The target is UPF0102 protein BN582_00935, from Eubacteriales.

Target sequence: MKSQAKGKLGECIARIYLRLHLYKILEKNFRTNTGEIDIIAKKGETIVFVEVKFRTNTEKGLPREAVNYRKQKHIQNTALCYLKYKNCMESDIRFDVIEILNFKITHIKNAF

Starting minibinder sequence: SLLRALEILLQMLREARGAQEELESYVLEVPEDVDDDPERWAEFLRRSARFYERYKGLSPAEQARRFGRFAREFRAQ

Here is the predicted structure of the unmutated complex.
Amino acid sequence: MKSQAKGKLGECIARIYLRLHLYKILEKNFRTNTGEIDIIAKKGETIVFVEVKFRTNTEKGLPREAVNYRKQKHIQNTALCYLKYKNCMESDIRFDVIEILNFKITHIKNAF
Amino acid sequence: SLLRALEILLQMLREARGAQEELESYVLEVPEDVDDDPERWAEFLRRSARFYERYKGLSPAEQARRFGRFAREFRAQ
Repeated sequence: MKSQAKGKLGECIARIYLRLHLYKILEKNFRTNTGEIDIIAKKGETIVFVEVKFRTNTEKGLPREAVNYRKQKHIQNTALCYLKYKNCMESDIRFDVIEILNFKITHIKNAF
Repeated sequence: SLLRALEILLQMLREARGAQEELESYVLEVPEDVDDDPERWAEFLRRSARFYERYKGLSPAEQARRFGRFAREFRAQ
């Protein structure tokens, strides 16, 4: 099984899920020197930075992972870069996680 | 609704994962660039839901085989 393909599929599912919940997708895989953000979306006037976690049954027995503090800091720093780049530092922002476990979606709003 | 169609597709993928290793690999290679065309993804979801309704009485292995053909043909269009 190709782990790269699983990551791409998870991100695709998450973007479709967000679009069906009336989010506008602004960026896919936004990357800077400080890190990477899987999805940047907008709901109303709020910019939403989304981390996607994709797991299948073949990973059974591994502990469920939260987004650790170091990764949270990298995402937050990268989000600041995006806001500066788009000249929207005044925008309301939110950090979400979309977990896809055995093809079941859980959208965790304000995850960090 | 399209959300229900997505739920059905995800359930089928979960069931196929347990039944057919080959199909699981194929389905995971659905091109990521398909979501750059929301109308095409919406059509994929609608047809996938109709596929499930048509074939839900078959074994998971047979459903997986027929779904693989459908997905391959859809992608080739």

All structures and binding outcomes here are computed predictions, not measurements.

The first candidate carries the binder mutations L2F and E24D. Leu2, in helix 1, rests on target Leu20, while Glu24, in helix 2, has no steady partner. Against the target, this variant is predicted to perform worse than the parent sequence. It has no reliable pose, so contacts cannot explain the decline.

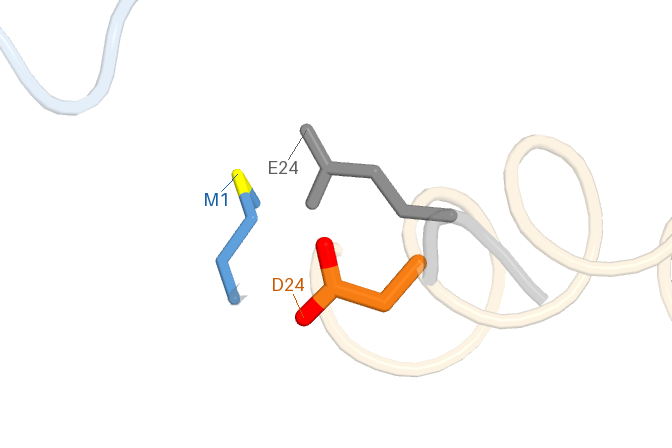
E24D near target Met1, overlaid on the parent pose, with the old side chain gray, the new one orange and the target blue. The close-ups each come from a single predicted structure, whose polar contacts are dashed; the text counts only contacts that most of the models share.

L10W enlarges a helix 1 leucine lying against target Ile13, Phe103 and Ile105, and E32K reverses an unpartnered charge in helix 2. Flagging this pair: predicted binding is probably looser than the parent's. Its placement is uncertain; tryptophan may be too bulky for that hydrophobic patch.

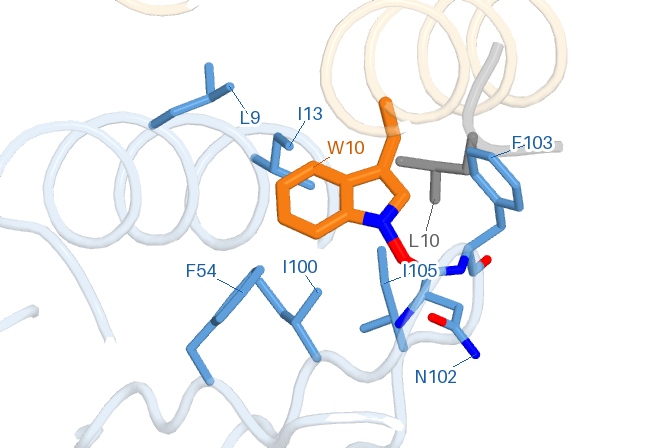
L10W with target Ile13, Phe103 and Ile105.

L6F changes a helix 1 leucine touching target Tyr17 and Leu20, and D33E lengthens a helix 2 residue with no steady contact. Status of L6F/D33E: predicted affinity improves, and this becomes the parent sequence. Phe6 keeps the old partners and adds target Ile13, Ile16 and Ile105. Binder Leu45 gains target Ile16, while binder Leu2 eases off target Leu20. Since Glu33 remains unengaged, the ring's wider hydrophobic reach is the likelier cause, though it is not tested alone.

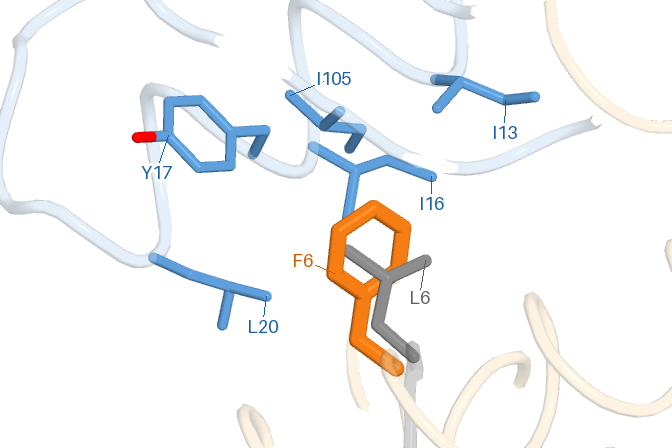
L6F with target Ile13, Ile16, Tyr17, Leu20 and Ile105.

L10F and E24A replace residues that now touch target Ile105 and Lys6, respectively. Against the target, the variant is predicted to perform far worse than the parent. No dependable pose emerges. A ring at position 10 may crowd the patch, and alanine may give up the lysine contact.

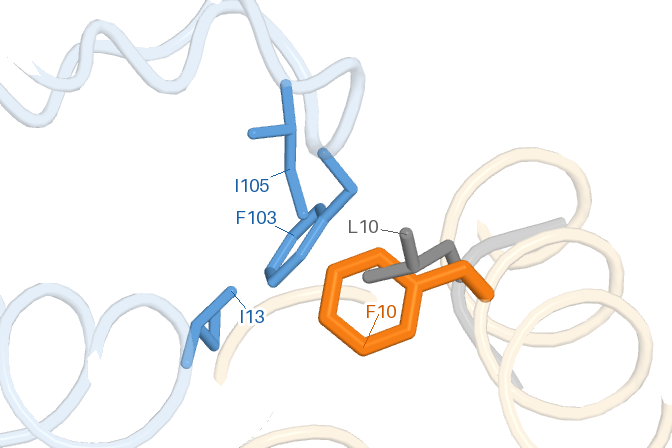
L10F with target Ile13, Phe103 and Ile105.

R14I comes with E24R. Binder Arg14, in helix 1, lies along target Asn102, Phe103 and Lys104 and hydrogen-bonds to the Phe103 backbone; binder Glu24 touches target Lys6. Flagging R14I/E24R: probably far looser than the parent in the model, with no settled pose. Isoleucine's side chain cannot donate that hydrogen bond, and the new arginine may repel the lysine.

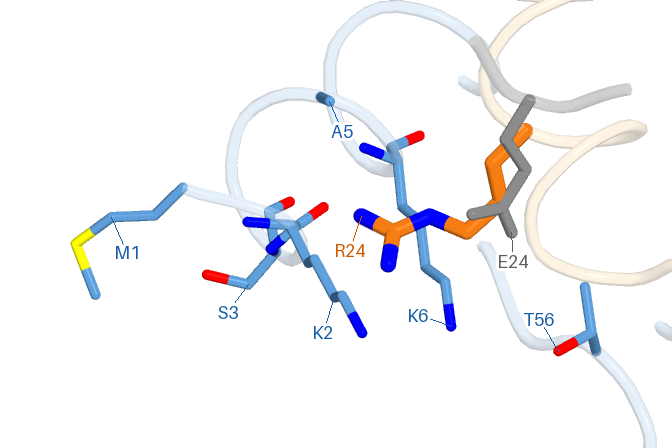
E24R overlaid on the parent pose, near target Met1, Lys2 and Lys6.

F6L restores leucine where the ring meets the patch around target Ile16 and Tyr17. W41E replaces a helix 3 tryptophan resting on target Arg19 and Leu20. Status of F6L/W41E: predicted affinity falls far below the parent's, and the pose is unresolved. Leu6 supports an interface in the starting design, so trading the tryptophan's broad surface for a charge plausibly adds to the damage.

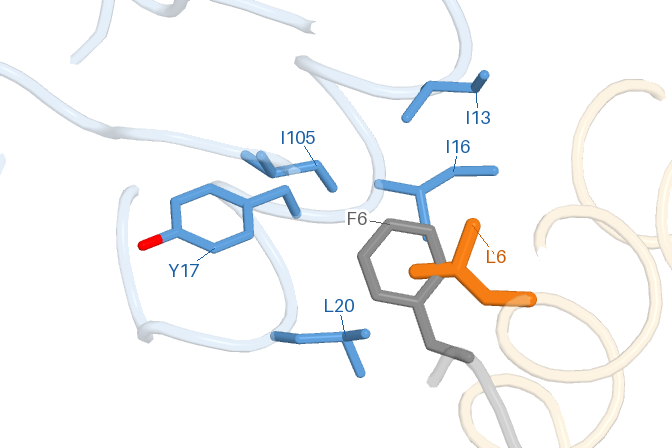
F6L with target Ile13, Ile16, Tyr17 and Leu20.

L3F alters a helix 1 leucine that grazes target Leu20 and His21, and E32D shortens a glutamate now salt-bridged to target Lys8. Against the target, this candidate is predicted to perform about on par with the parent, which is kept. Phe3 settles onto both neighbors, Asp32 pairs with target Arg15 instead, and binder Leu2 regains target Leu20. The bridges may be an even trade, but the contacts do not explain why extra packing brings no gain.

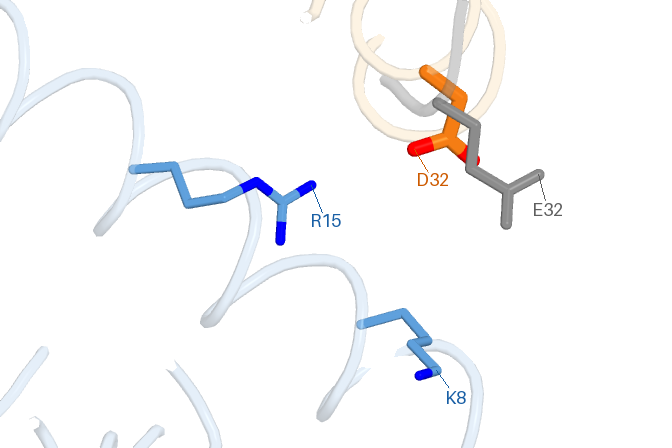
E32D with target Lys8 and Arg15.

Q20S shortens a helix 2 glutamine brushing target Thr56, and L45K replaces a helix 3 leucine touching target Ile16. Flagging Q20S/L45K: modelled binding is probably far looser than the parent's. The binder cannot be placed reliably. Lysine may be a poor neighbor for the isoleucine, or may disturb the binder's own helix packing.

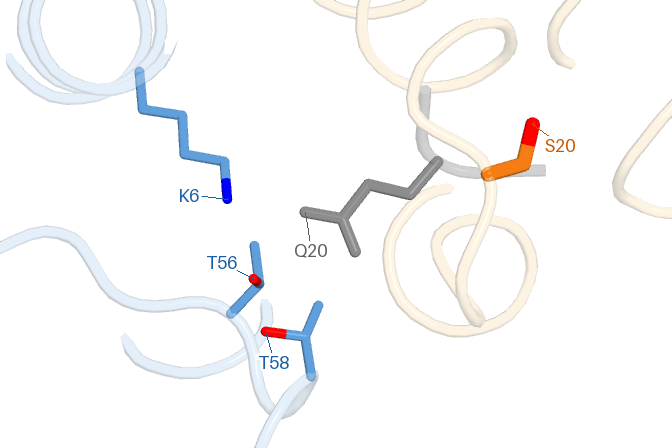
Q20S overlaid on the parent pose, near target Lys6, Thr56 and Thr58.

F6E and L13Y both fall in helix 1, where Phe6 covers the patch around target Ile16 and Leu13 leans on target Phe103. Status of F6E/L13Y: computed affinity is greatly diminished versus the parent. No clear pose results. Burying a carboxylate among nonpolar side chains is probably costly, and the tyrosine's share is unknown.

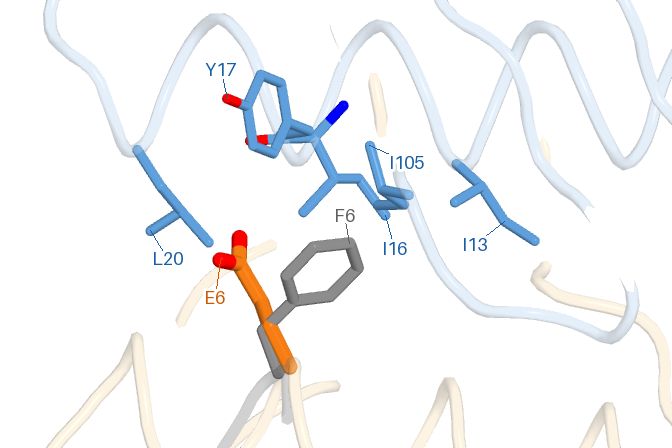
F6E overlaid on the parent pose, near target Ile13, Ile16, Tyr17 and Leu20.

F6I and L10I put isoleucine in place of that same ring and of the leucine touching target Ile105. Against the target, the variant is expected to perform far worse than the parent. Its contacts are undetermined. Hydrophobicity alone seems insufficient, perhaps because isoleucine branches close to the backbone and fills space differently.

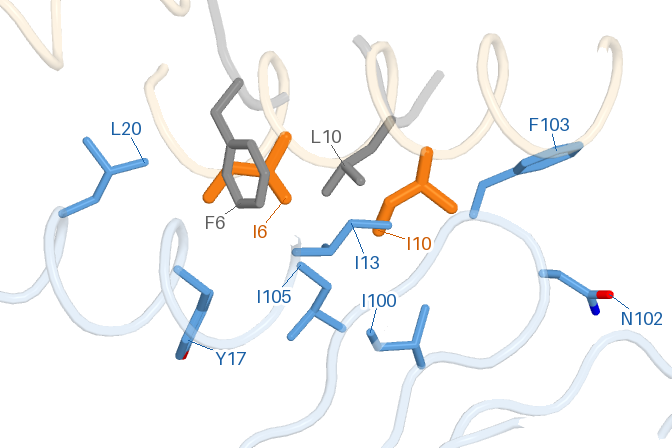
F6I and L10I with target Ile13, Tyr17, Phe103 and Ile105.

L2A trims a leucine that skims target Leu20, while L10F again replaces the one on target Ile105. Flagging L2A/L10F: probably far looser than the parent, by prediction, and without a trustworthy pose. Phe10 now fares badly alongside different mutations, which strengthens the suspicion of crowding.

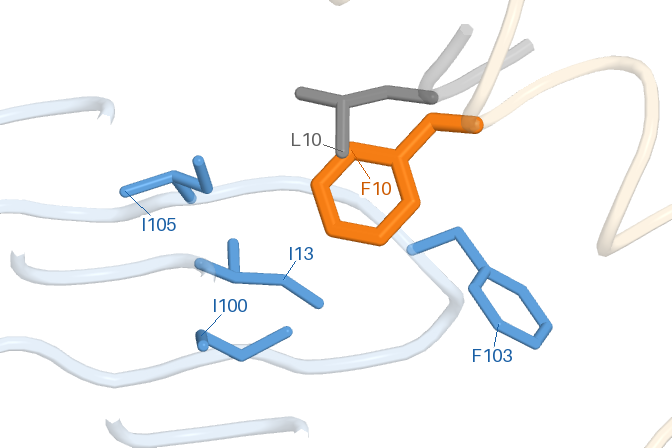
L10F with target Ile13, Ile100, Phe103 and Ile105.

R14I is paired with R17M. Binder Arg14 bonds to the backbone of target Phe103, and Arg17, in a binder loop, lightly touches target Asn57 and Asn102. Status of R14I/R17M: predicted affinity drops sharply from the parent's. The arrangement is uncertain, but loss of the Arg14 hydrogen bond is again a plausible cause.

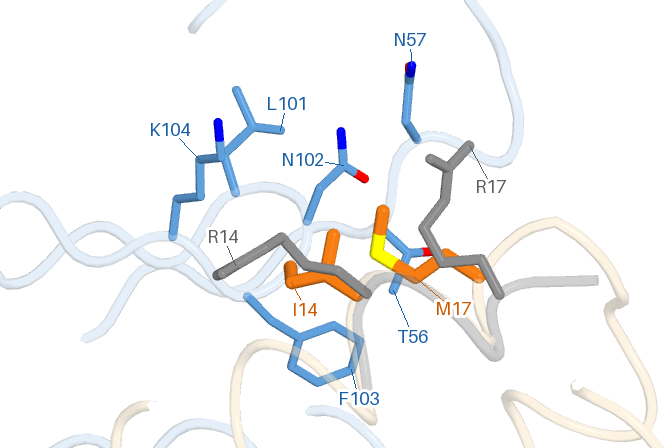
R14I and R17M overlaid on the parent pose, near target Asn57, Asn102 and Phe103.

L13S and R14H change adjacent helix 1 residues that both contact target Phe103. Against the target, this candidate is predicted to perform far worse than the parent, and it finds no convincing pose. Serine offers little nonpolar surface, and histidine is probably too short to reproduce arginine's bond.

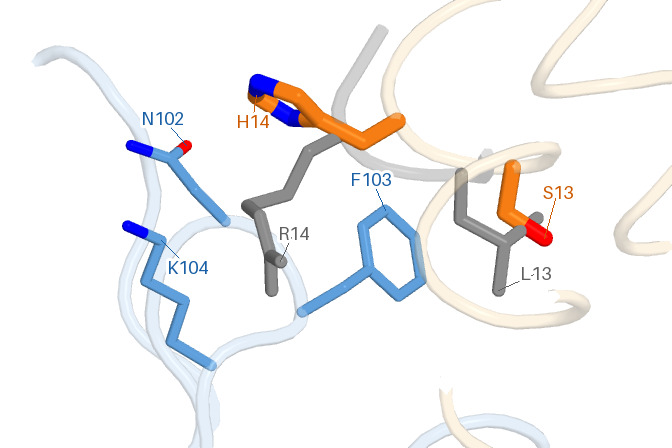
R14H and L13S with target Asn102, Phe103 and Lys104.

L2R and L10M replace the leucines that graze target Leu20 and rest on target Ile105, respectively. Flagging L2R/L10M: predicted binding is probably looser than the parent's. New contacts cannot be assigned. Flexible methionine may fit less snugly than leucine, though the added charge could also matter.

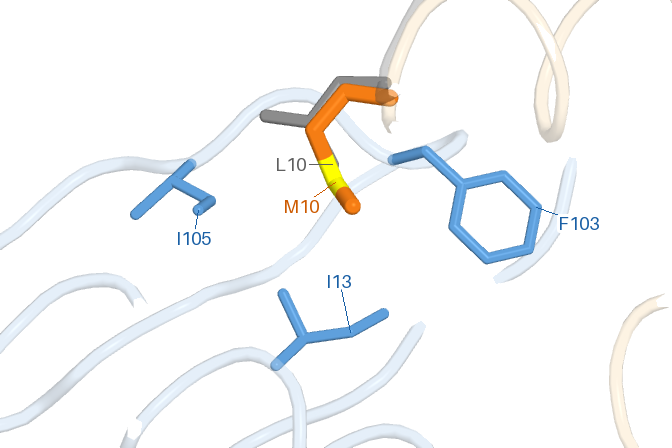
L10M with target Ile13, Phe103 and Ile105.

L10V shortens the side chain on target Ile105, and E32K reverses the charge paired with target Lys8. Status of L10V/E32K: modelled affinity is diminished versus the parent. Val10 touches target Phe103 instead, and Lys32 has no steady partner. Binder Arg14 loses both its contact with target Asn102 and its backbone hydrogen bond. The missing salt bridge and a shifted helix 1 could each contribute.

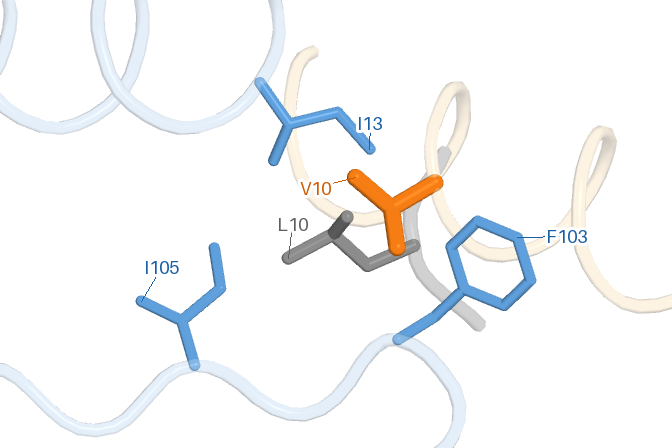
L10V with target Ile13, Phe103 and Ile105.

R17K changes the loop arginine that brushes target Asn57 and Asn102, and E24M replaces the glutamate against target Lys6. Against the target, the variant is predicted to perform far better, and it becomes the parent sequence. Met24 nestles among target Met1, Lys6, Leu9, Phe54, Thr56 and Phe103, while Lys17 makes no steady contact. Binder Gln20 gains a hydrogen bond to target Asn102 and binder Glu21 a salt bridge to target Lys6, although binder Leu45 leaves target Ile16. Methionine likely suits this largely nonpolar pocket better than charged or tiny side chains do, but neither mutation is tested alone.

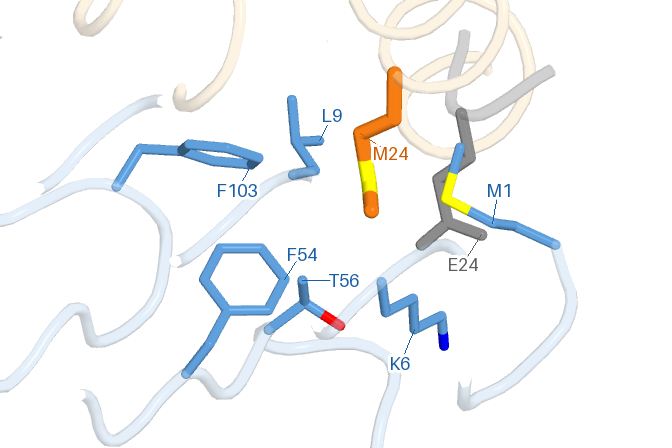
E24M with target Met1, Lys6, Leu9, Phe54, Thr56 and Phe103.

L3R replaces a leucine now resting on target Leu20, and P31L replaces a helix 2 proline with no steady target contact. Flagging L3R/P31L: predicted binding is probably tighter than the parent's, and both mutations are kept. Arg3 hydrogen-bonds to the backbone of target Leu20 and lies against target His21, while Leu31 covers target Cys12 and Ile16. Binder Trp41 moves from target Ile16 to Arg19 and Leu20, binder Glu21 gains target Met1, and binder Val27 loses target Leu9. The new bond, the added packing and a more regular helix without proline may all help.

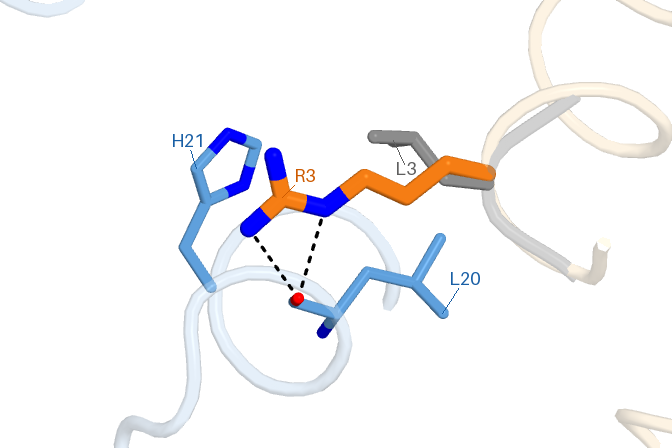
L3R with target Leu20 and His21.

This last candidate is the best overall. It carries L3R, L6F, R17K, E24M, P31L and D33E, has a confidently modelled interface, and is predicted to bind far better than the starting design.

Final sequence: SLRRAFEILLQMLREAKGAQEELMSYVLEVLEEVDDDPERWAEFLRRSARFYERYKGLSPAEQARRFGRFAREFRAQ

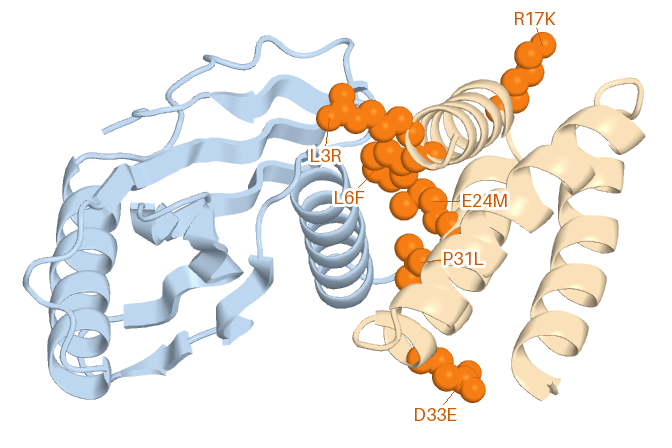
The final complex, with the target pale blue, the binder pale orange and side chains that differ from the start as orange spheres.

The predictions favor a binder that covers the target's nonpolar surface with closely fitted side chains, though paired mutations leave individual roles inferred. In helix 1, that means an aromatic ring at position 6 for the patch around target Ile16 and Tyr17, and leucines at 10 and 13 beside target Phe103. In helix 2, it means methionine at 24 for the pocket by target Leu9 and Phe54, with leucines at 28 and 31 along the target helix. Tryptophan at 41 covers target Arg19 and Leu20.

Around this core, the predictions favor arginines at binder positions 3 and 14 that reach the target backbone, and glutamine at 20 for target Asn102. Acidic residues at 21, 32, 35 and 36 complement target Lys6, Lys8, Arg15, Arg19 and Lys28. They disfavor candidates that resize or reshape binder Leu10, replace Leu13 or Arg14, reverse the charge at 32, or put charges at the hydrophobic positions 6, 41 and 45.